# Fitting an antibody to the charged face of a cupin

How does an antibody grip a surface that mixes opposite charges with oily patches? The site here, on a cupin type-2 domain-containing protein from an Acidobacteriota bacterium, presents glutamates, lysine and arginine alongside methionine, proline and valine. Covering a charge costs energy unless a partner replaces the water around it, while nonpolar patches call for a close fit.

Every structure and outcome below comes from computation, and none has been measured.

The target: MTVNMFDELMEKEQMPGFKGRFVHTDRMTIVRWDIAEGAVLPEHSHSQEQITTILSGEFEMVIDGQPHQMVEGSVAVIPSNTVHKGRALTACRAFDVWSPVRDDYQ

The starting antibody Fv: VH: QVQLQQSGGGSVKPGGSLKLSCSASGFSITSYYMSWVRQTPEKRLEWVASMFSDRAPDYPDTVKGRFTISRDTVKNIVYLQMSSLRSEDTAMYYCVRDSLGSAYWGQGTTVTVSS VL: DVLLTQTPLSLPVSLGEQASISCRSSQSIPKVHGGYYLEWYLQKPGQSPKLLIYKASDRASGVPDRFSGSGSGTDFTLKISRVEAEDLGIYYCFQRLYLPYTFGGGTKLEIK

Co-folded model of the target and the binder:
């Protein structure tokens, strides 16, 4: 299917409190996250560039050692191999986009 | 050179309070997840506090409401304020700089709670 | 809460023998970011704990290759291929994926 509704995609809990609905192409991965209040994004890095957009809620992200409070409408760019971690201060909905594909999420 | 210098321990009666200090050098505490871990006389290790940011510290239920982790980012010091202390809080308290694949532990500070 | 059960509690060995220590989790630890957020620490007598293994199988800097970690889900293992005198002490597993973060009860490695 070329056009889908996110609500109709299969939900997968990729890590505790992070429930995602994924679309993978040849070159990109996008996910819509529903994130539980208090959920922790464990510290990590990856070769894919990442863009994170907060659609609702408050999410604090530490990117390359610098803390950022993200709220509805916030957009973060995370370059390749940049260490990051985070914490949902409230329940959140977010988009993540990676290029190239996040193979470890397939 | 990364160093964690701890102070503030001692003996106190049940119901008492103590404030532990952890002075960091060689890195900024704002760039790392800072934690407190205690080791009981029976050699059990227990995580007791972590500070991801000023807005959302974490505690296990055993100490929640009694212990408070805080920091002074100008002085580069992490604190553990302990109140309503019980005999089971007797332990060696370690300050830890947590990072994936790299953990630096302070020298430890002894807290003894006895009547 | 995730309970980590280590076996054995005490492991007497002769120098040069292989040692194997088990850490069993009360609930499955999923693979996240290419690994399992489970760590192994060694505390030598009179010292602070020191990190040996992270993400279940990756050696921390400076850790000899005779130490190896493996496992998935609920079952994790630390192996020492040839025990040396400096390896004696208490080994702890630690999970850092689910709050509250929890340690195993410890395994004392000692000479027969």
């Amino acid at each position: 299917m070329t056009v889908n509704m996110f609500d109709e995609l299969m939900e997968k809990e990729q890590m505790p409190g992070f429930k995602g609905r994924f679309v993978h192409t040849d070159r990109m991965t996008i996910v819509r996250w529903d994130i539980a209040e208090g959920a922790v994004l464990p510290e990590h890095s990856h070769s894919q560039e990442q863009i994170t957009t907060i659609l609702s809620g408050e999410f604090e992200m530490v990117i390359d050692g610098q803390p950022h409070q993200m709220v509805e409408g916030s957009v973060a760019v995370i370059p390749s191999n940049t260490v990051h971690k985070g914490r949902a201060l409230t329940a959140c909905r977010a988009f993540d986009v990676w290029s190239p594909v996040r193979d470890d999420y397939q | 050179q990364v160093q964690l210098q701890q102070s503030g321990g001692g003996s106190v009666k049940p119901g008492g309070s103590l404030k532990l200090s952890c002075s960091a050098s060689g890195f900024s505490i704002t760039s790392y997840y800072m934690s407190w871990v205690r080791q009981t006389p029976e050699k059990r290790l227990e995580w007791v506090a972590s500070m991801f940011s000023d807005r959302a510290p974490d505690y296990p239920d055993t100490v929640k409401g009694r212990f408070t982790i805080s920091r002074d980012t100008v002085k580069n010091i992490v604190y553990l304020q302990m109140s309503s202390l019980r005999s089971e809080d007797t332990a060696m308290y370690y300050c830890v700089r947590d990072s994936l694949g790299s953990a630096y532990w302070g020298q430890g500070t002894t807290v003894t709670v006895s009547s | 809460d995730v309970l980590l059960t280590q076996t054995p509690l005490s492991l007497p060995v002769s120098l040069g023998e292989q040692a194997s220590i088990s850490c069993r989790s009360s609930q499955s630890i999923p693979k996240v970011h290419g690994g399992y957020y489970l760590e192994w620490y060694l505390q030598k007598p009179g010292q602070s704990p020191k990190l040996l293994i992270y993400k279940a199988s990756d050696r921390a800097s400076g850790v000899p290759d005779r130490f190896s970690g493996s496992g998935s889900g609920t079952d994790f293992t630390l192996k020492i291929s040839r025990v040396e005198a400096e390896d004696l002490g208490i080994y702890y597993c630690f999970q850092r994926l689910y709050l509250p973060y929890t340690f195993g009860g410890g395994t004392k490695l000692e000479i027969k």

Numbering is sequential along each chain, and antibody residues are marked heavy or light. Each trial mutates the best design so far and is compared with it.

## The loops around target V40 to H44

Trial 1 pairs heavy S99E with light L99F. The serine, in CDR-H3, hydrogen bonds to target E43, and the leucine, in CDR-L3, grazes target V40. True or false: the pair would cost predicted binding.

Result: True, and the predicted loss is large. The variant has no reliable pose. A glutamate beside target E43 could repel it, though the two mutations cannot be separated here.

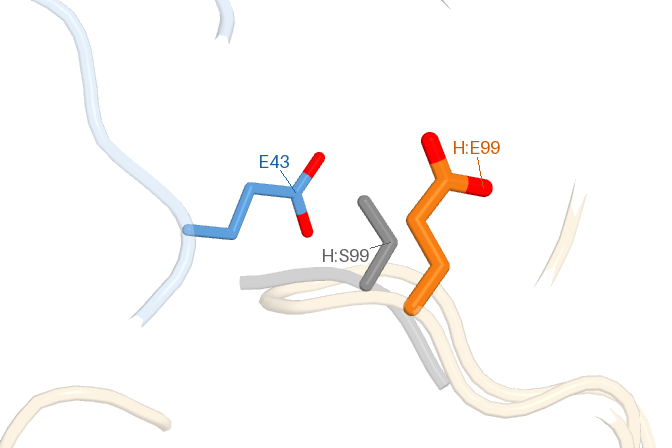
Heavy S99E beside target E43, with the old side chain gray, the new one orange and target residues blue. Only one of the repeated predictions is pictured each time, with dashes for its possible hydrogen bonds; the text goes by what most predictions agree on, which may be fewer bonds.

Trial 2 combines light Y37N and light Y101Q. The first tyrosine, in CDR-L1, rests on target P42 and hydrogen bonds to the E43 backbone; the second only brushes target V40. Can I order this without worrying about losing binding?

Result: No, predicted binding drops sharply. No convincing complex emerges. Aromatic rings stack well on proline, and a short asparagine probably cannot supply that surface or reach the same backbone.

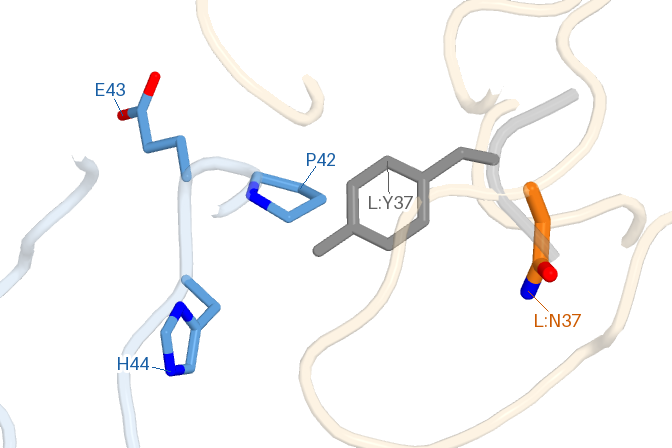
Light Y37N, laid onto the earlier design's pose, near target P42, E43 and H44.

Trial 3 makes heavy T30L and light L99F. The CDR-H1 threonine has no stable contact, and the leucine skims target V40. Pick the word for predicted binding: stronger or weaker?

Result: Weaker. The pose becomes uncertain, and the sparse original contacts do not explain why.

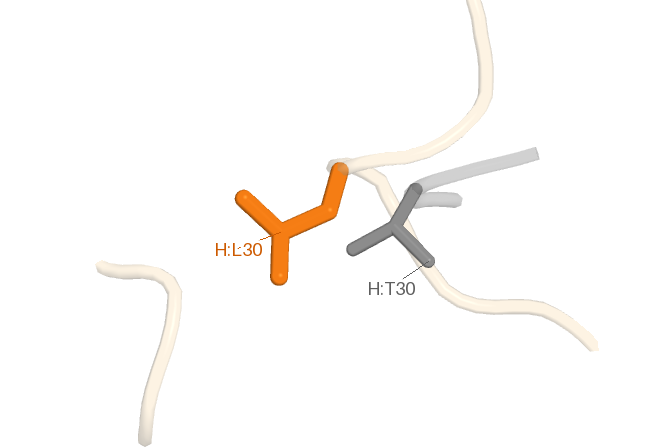
Heavy T30L, with no target residue close enough to be drawn.

Trial 4 is light V32W alone, replacing a CDR-L1 valine that sits against target M15. How does it fare in the prediction?

Result: It fares much worse, with no trustworthy placement on the target. Tryptophan keeps the nonpolar character but is far bulkier, which suggests limited room beside target M15.

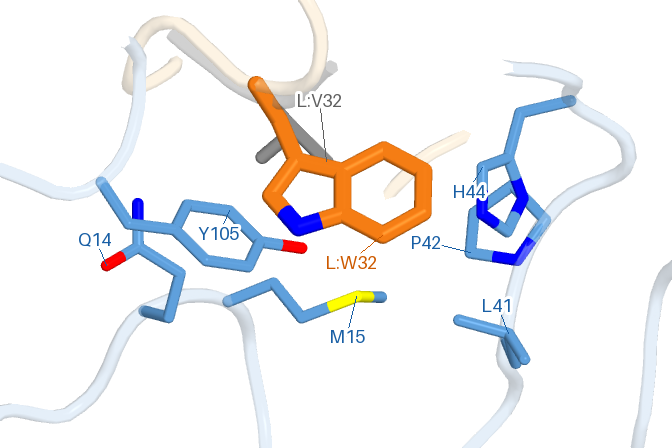
Light V32W among target Q14, M15, L41, P42, H44 and Y105.

## The heavy chain and the charged strands

Trial 5 brings heavy Y33F, S53W and D98E. Heavy S53, in CDR-H2, hydrogen bonds to target E60, while the tyrosine and aspartate lightly touch target K85 and E43, respectively. Is this a stronger predicted binder?

Result: No, it is predicted to be far weaker, and its docking is unresolved. Replacing a small hydroxyl partner for target E60 with a large ring is a plausible cause, but the other mutations may contribute.

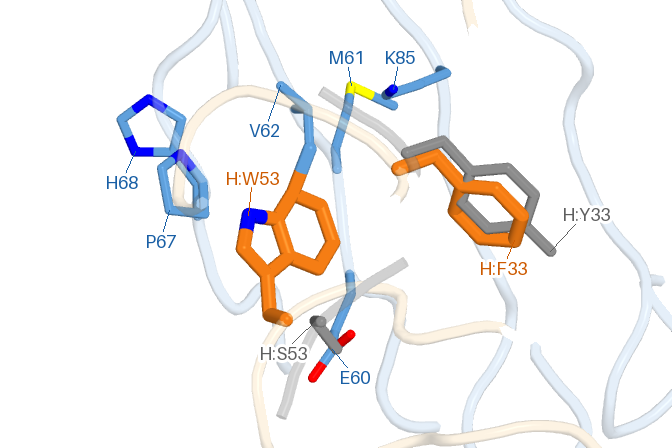
Heavy S53W and Y33F near target E60, V62, P67 and K85.

Trial 6 joins heavy R55N and light Y37I. The CDR-H2 arginine forms a salt bridge with target E58, hydrogen bonds to Q69 and lies against L89. The tyrosine holds target P42 and the E43 backbone. How would binding shift?

Result: It would likely weaken a great deal. The model finds no dependable arrangement. Asparagine lacks the positive charge and isoleucine lacks the hydroxyl, so each chain probably loses a polar anchor.

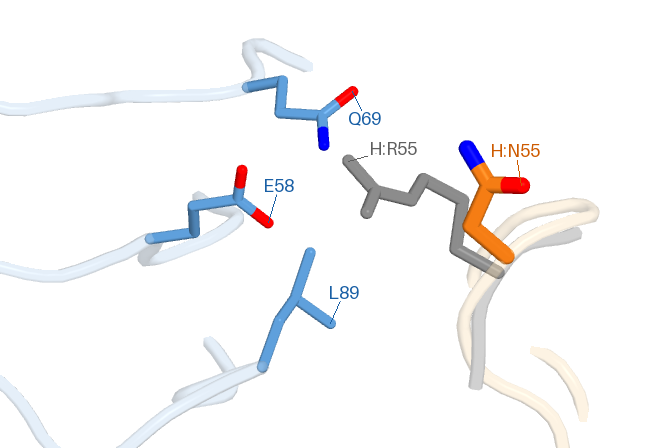
Heavy R55N near target E58, Q69 and L89.

Trial 7 makes heavy S31L, A56Y and L100N. The serine touches target G65, the alanine meets target R87 through packing and a backbone hydrogen bond, and the leucine leans on target E43. True or false: these would cost predicted binding.

Result: True, predicted binding falls, and no pose is well supported. Enlarging two small residues may crowd the interface, while asparagine may lose the leucine's packing.

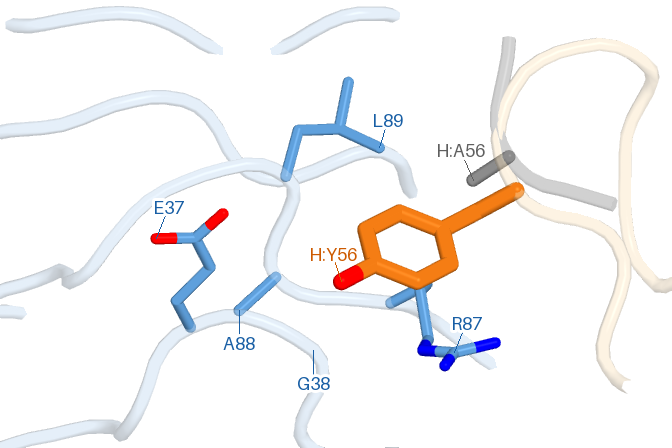
Heavy A56Y near target G38, R87, A88 and L89.

## Around target M15, V40 and K85

Trial 8 introduces heavy D98F, light H33F and light L99F. The CDR-L1 histidine packs against target M15, P42, H44 and Y105, hydrogen bonding to the last two. The aspartate grazes target E43, and the leucine grazes target V40. Can I order this without worrying about losing binding?

Result: Yes, predicted binding improves greatly, and this becomes the best design so far. Light F33 gives up the hydrogen bonds and target Y105 but nestles against M15, L41, P42 and H44. Light F99 now packs on target V40, while heavy F98 makes no lasting contact. Elsewhere, heavy S31 gains a backbone hydrogen bond to target K85, heavy F52 reaches target M61, and heavy A56 loses its backbone bond.

Better nonpolar packing may help, as may removing an acid near target E43. No mutation can take sole credit, and light L99F has also appeared in two losing variants.

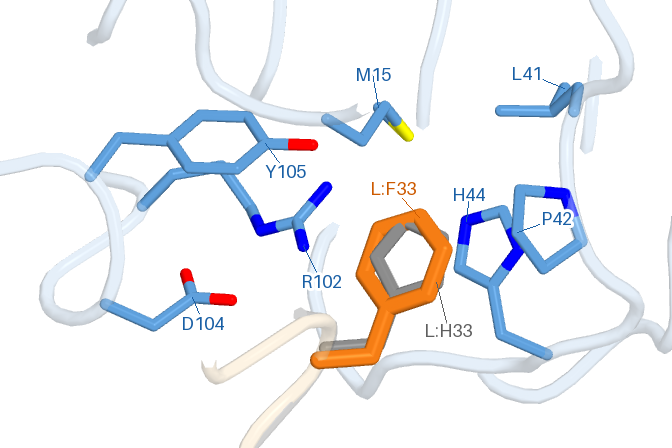
Light H33F among target M15, L41, P42, H44 and Y105.

Trial 9 is heavy Y33T, replacing a CDR-H1 tyrosine that now brushes target V40, K85 and R87. Pick the word for predicted binding: stronger or weaker?

Result: Stronger, so it is carried forward. The threonine only skims target K85, and heavy F52 loses touch with target M61. No new contact explains the gain; perhaps a smaller residue lets the surrounding loops settle.

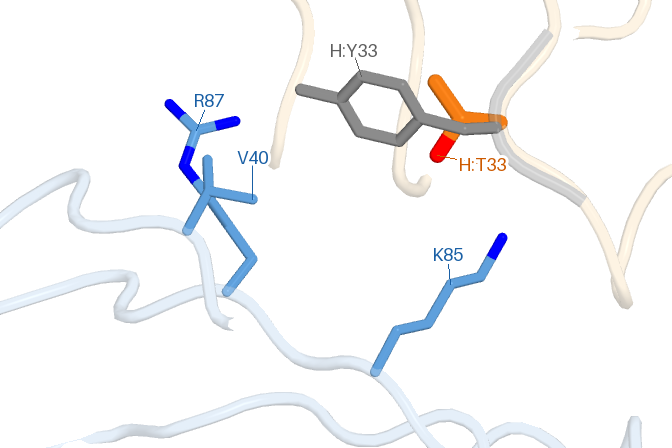
Heavy Y33T near target V40, K85 and R87.

## CDR-H2 and the loops beside it

Trial 10 combines heavy F52Y, heavy L100I and light F33L. Heavy F52 lies across target E60, V62, K85, G86 and R87. Heavy L100 packs against target E43, with a backbone hydrogen bond, and light F33 covers target M15, L41, P42 and H44. How does the variant fare in the prediction?

Result: It fares much worse, with no credible pose. The mutations look conservative, but an added hydroxyl may not fit at heavy 52, and branching near the backbone may disturb heavy 100. This trial cannot assign blame.

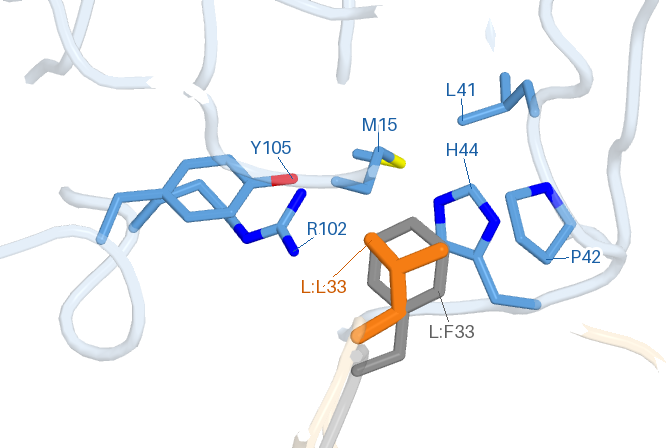
Light F33L near target M15, L41, P42 and H44.

Trial 11 makes heavy F52D, heavy D58G and light F99K. Heavy F52 spans the target strands around V62 and G86, heavy D58 forms a salt bridge with target R87, and light F99 rests on target V40. Is this a stronger predicted binder?

Result: No, predicted binding is far weaker, and the complex cannot be placed with confidence. Charges replace two packing rings and the salt bridge partner disappears, any of which could be costly.

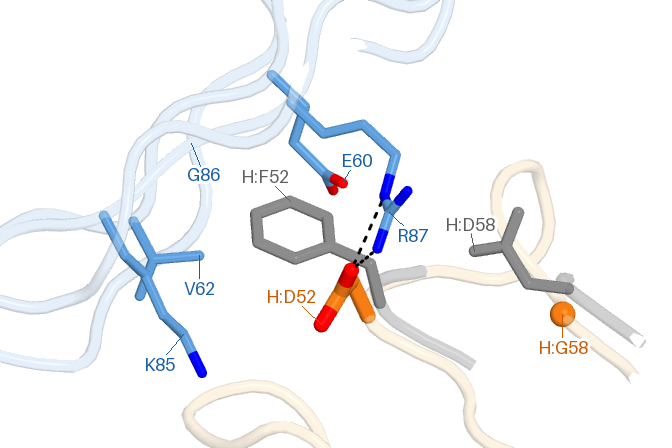
Heavy F52D and D58G near target E60, V62, K85, G86 and R87.

Trial 12 makes heavy R55H, D58G and L100N. The arginine and aspartate pair with target E58 and R87, respectively, and the leucine sits on target E43. How would binding shift?

Result: It would likely weaken severely. The pose is again in doubt. Histidine is shorter than arginine and mostly neutral, and glycine has no side chain, so both salt bridges probably go.

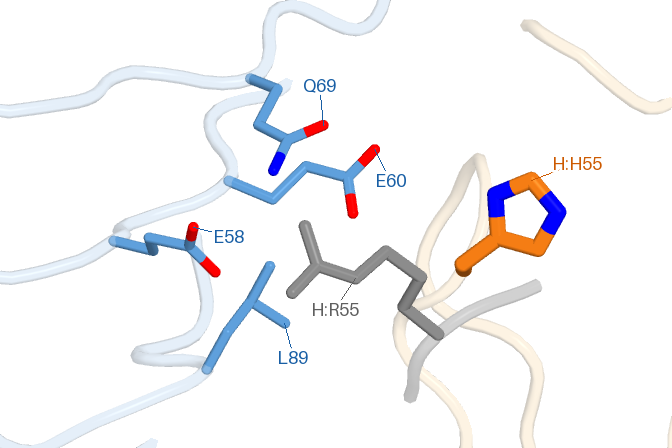
Heavy R55H near target E58, E60, Q69 and L89.

Trial 13 brings heavy T30F, T33W and R55F. The first threonine grazes target V62 and P67, the second grazes target K85, and the arginine engages target E58, Q69 and L89. True or false: these would cost predicted binding.

Result: True, the predicted loss is large, and no clear docking remains. Phenylalanine cannot balance target E58, and tryptophan adds bulk where shrinking the residue helped.

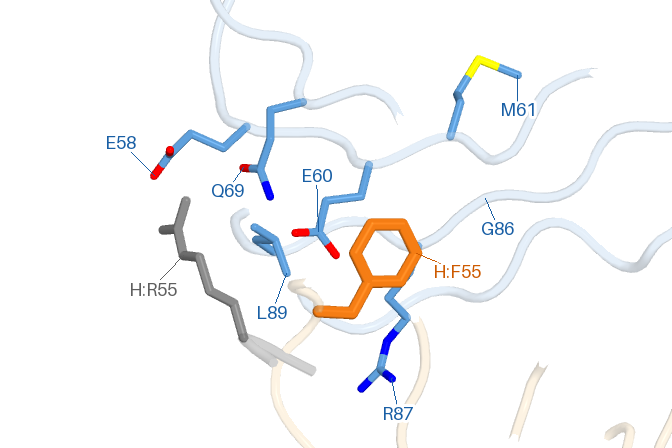
Heavy R55F, laid onto the earlier design's pose, near target E58, E60, Q69 and L89.

## Contacts near target P42 and R87

Trial 14 pairs light F33L with light R96G. The phenylalanine packs against target M15, L41, P42 and H44; the CDR-L3 arginine has no consistent contact. Can I order this without worrying about losing binding?

Result: Yes, predicted binding improves, and both mutations are kept. Light L33 retains target M15, P42 and H44 but lets go of L41, and light G96 makes no stable contact. The contacts do not explain the gain, though glycine might let its loop relax. Leucine evidently can work here, which points toward the heavy mutations as the trouble in trial 10.

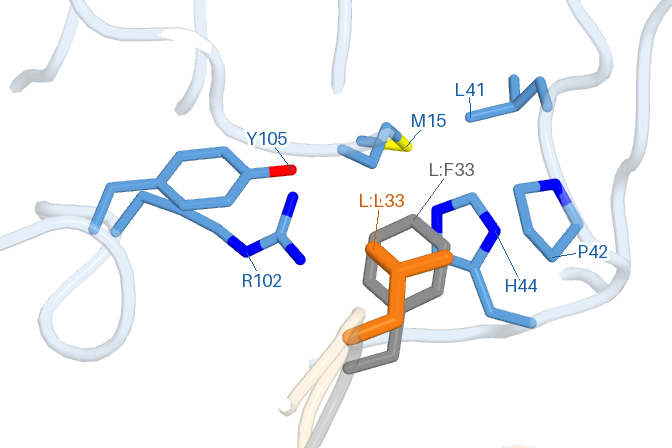
Light F33L beside target M15, L41, P42 and H44.

Trial 15 is heavy D58W alone, replacing the aspartate that pairs with target R87. Pick the word for predicted binding: stronger or weaker?

Result: Much weaker. The tryptophan packs against target V40 and R87, and heavy A56 regains its backbone hydrogen bond, but the salt bridge is gone and light F99 loses target V40. The new packing apparently cannot repay those losses.

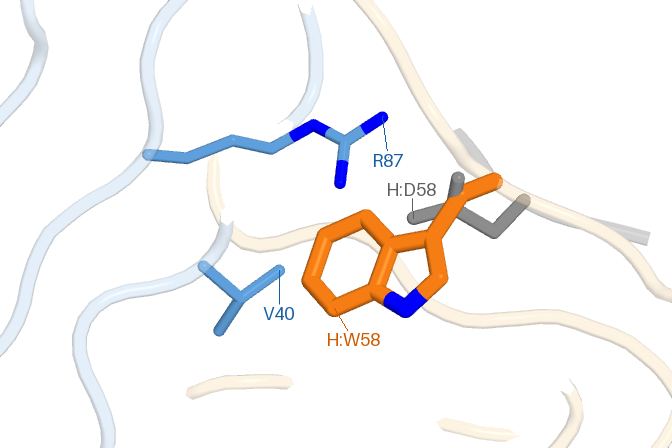
Heavy D58W near target V40 and R87.

## The whole interface

The best design overall comes from trial 14 and carries heavy Y33T and D98F with light H33L, R96G and L99F. It is predicted to bind far better than the start, with a confidently modelled interface in which heavy T33 hydrogen bonds to target K85.

Its sequence: VH: QVQLQQSGGGSVKPGGSLKLSCSASGFSITSYTMSWVRQTPEKRLEWVASMFSDRAPDYPDTVKGRFTISRDTVKNIVYLQMSSLRSEDTAMYYCVRFSLGSAYWGQGTTVTVSS VL: DVLLTQTPLSLPVSLGEQASISCRSSQSIPKVLGGYYLEWYLQKPGQSPKLLIYKASDRASGVPDRFSGSGSGTDFTLKISRVEAEDLGIYYCFQGLYFPYTFGGGTKLEIK

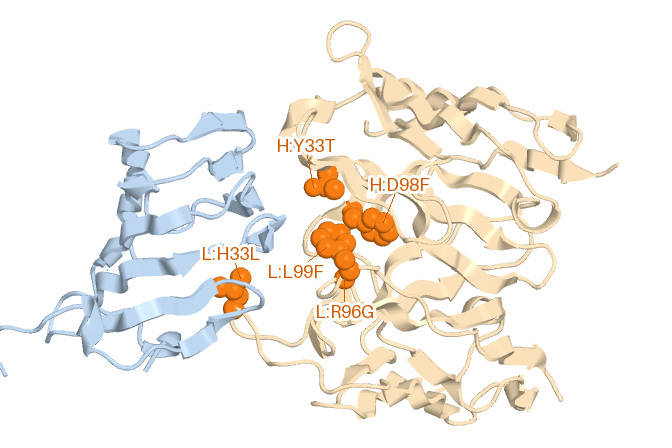
The final complex, with the target pale blue, the binder pale orange and side chains that differ from the start as orange spheres.

On the charged strands, the predictions favor matched partners: heavy D58 for target R87, heavy R55 for target E58, and a small hydroxyl at heavy 53 for target E60. They also favor phenylalanine at heavy 52, lying across target V62 and G86, and a compact threonine at heavy 33.

On the target's loops and their neighboring strands, they favor mostly nonpolar contacts: light V32 and L33 at target M15, light L97 and Y98 at target P16, light F99 at target V40, and heavy L100 at target E43. Light Y37 supplies both a ring for target P42 and a hydroxyl for the E43 backbone.

The clearest things to avoid, each tested alone, are tryptophan at light 32 and trading the heavy D58 salt bridge for bulk. Less certainly, because the mutations came in groups, the predictions discourage glutamate near target E43 and replacing heavy F52, heavy R55, heavy L100 or light Y37.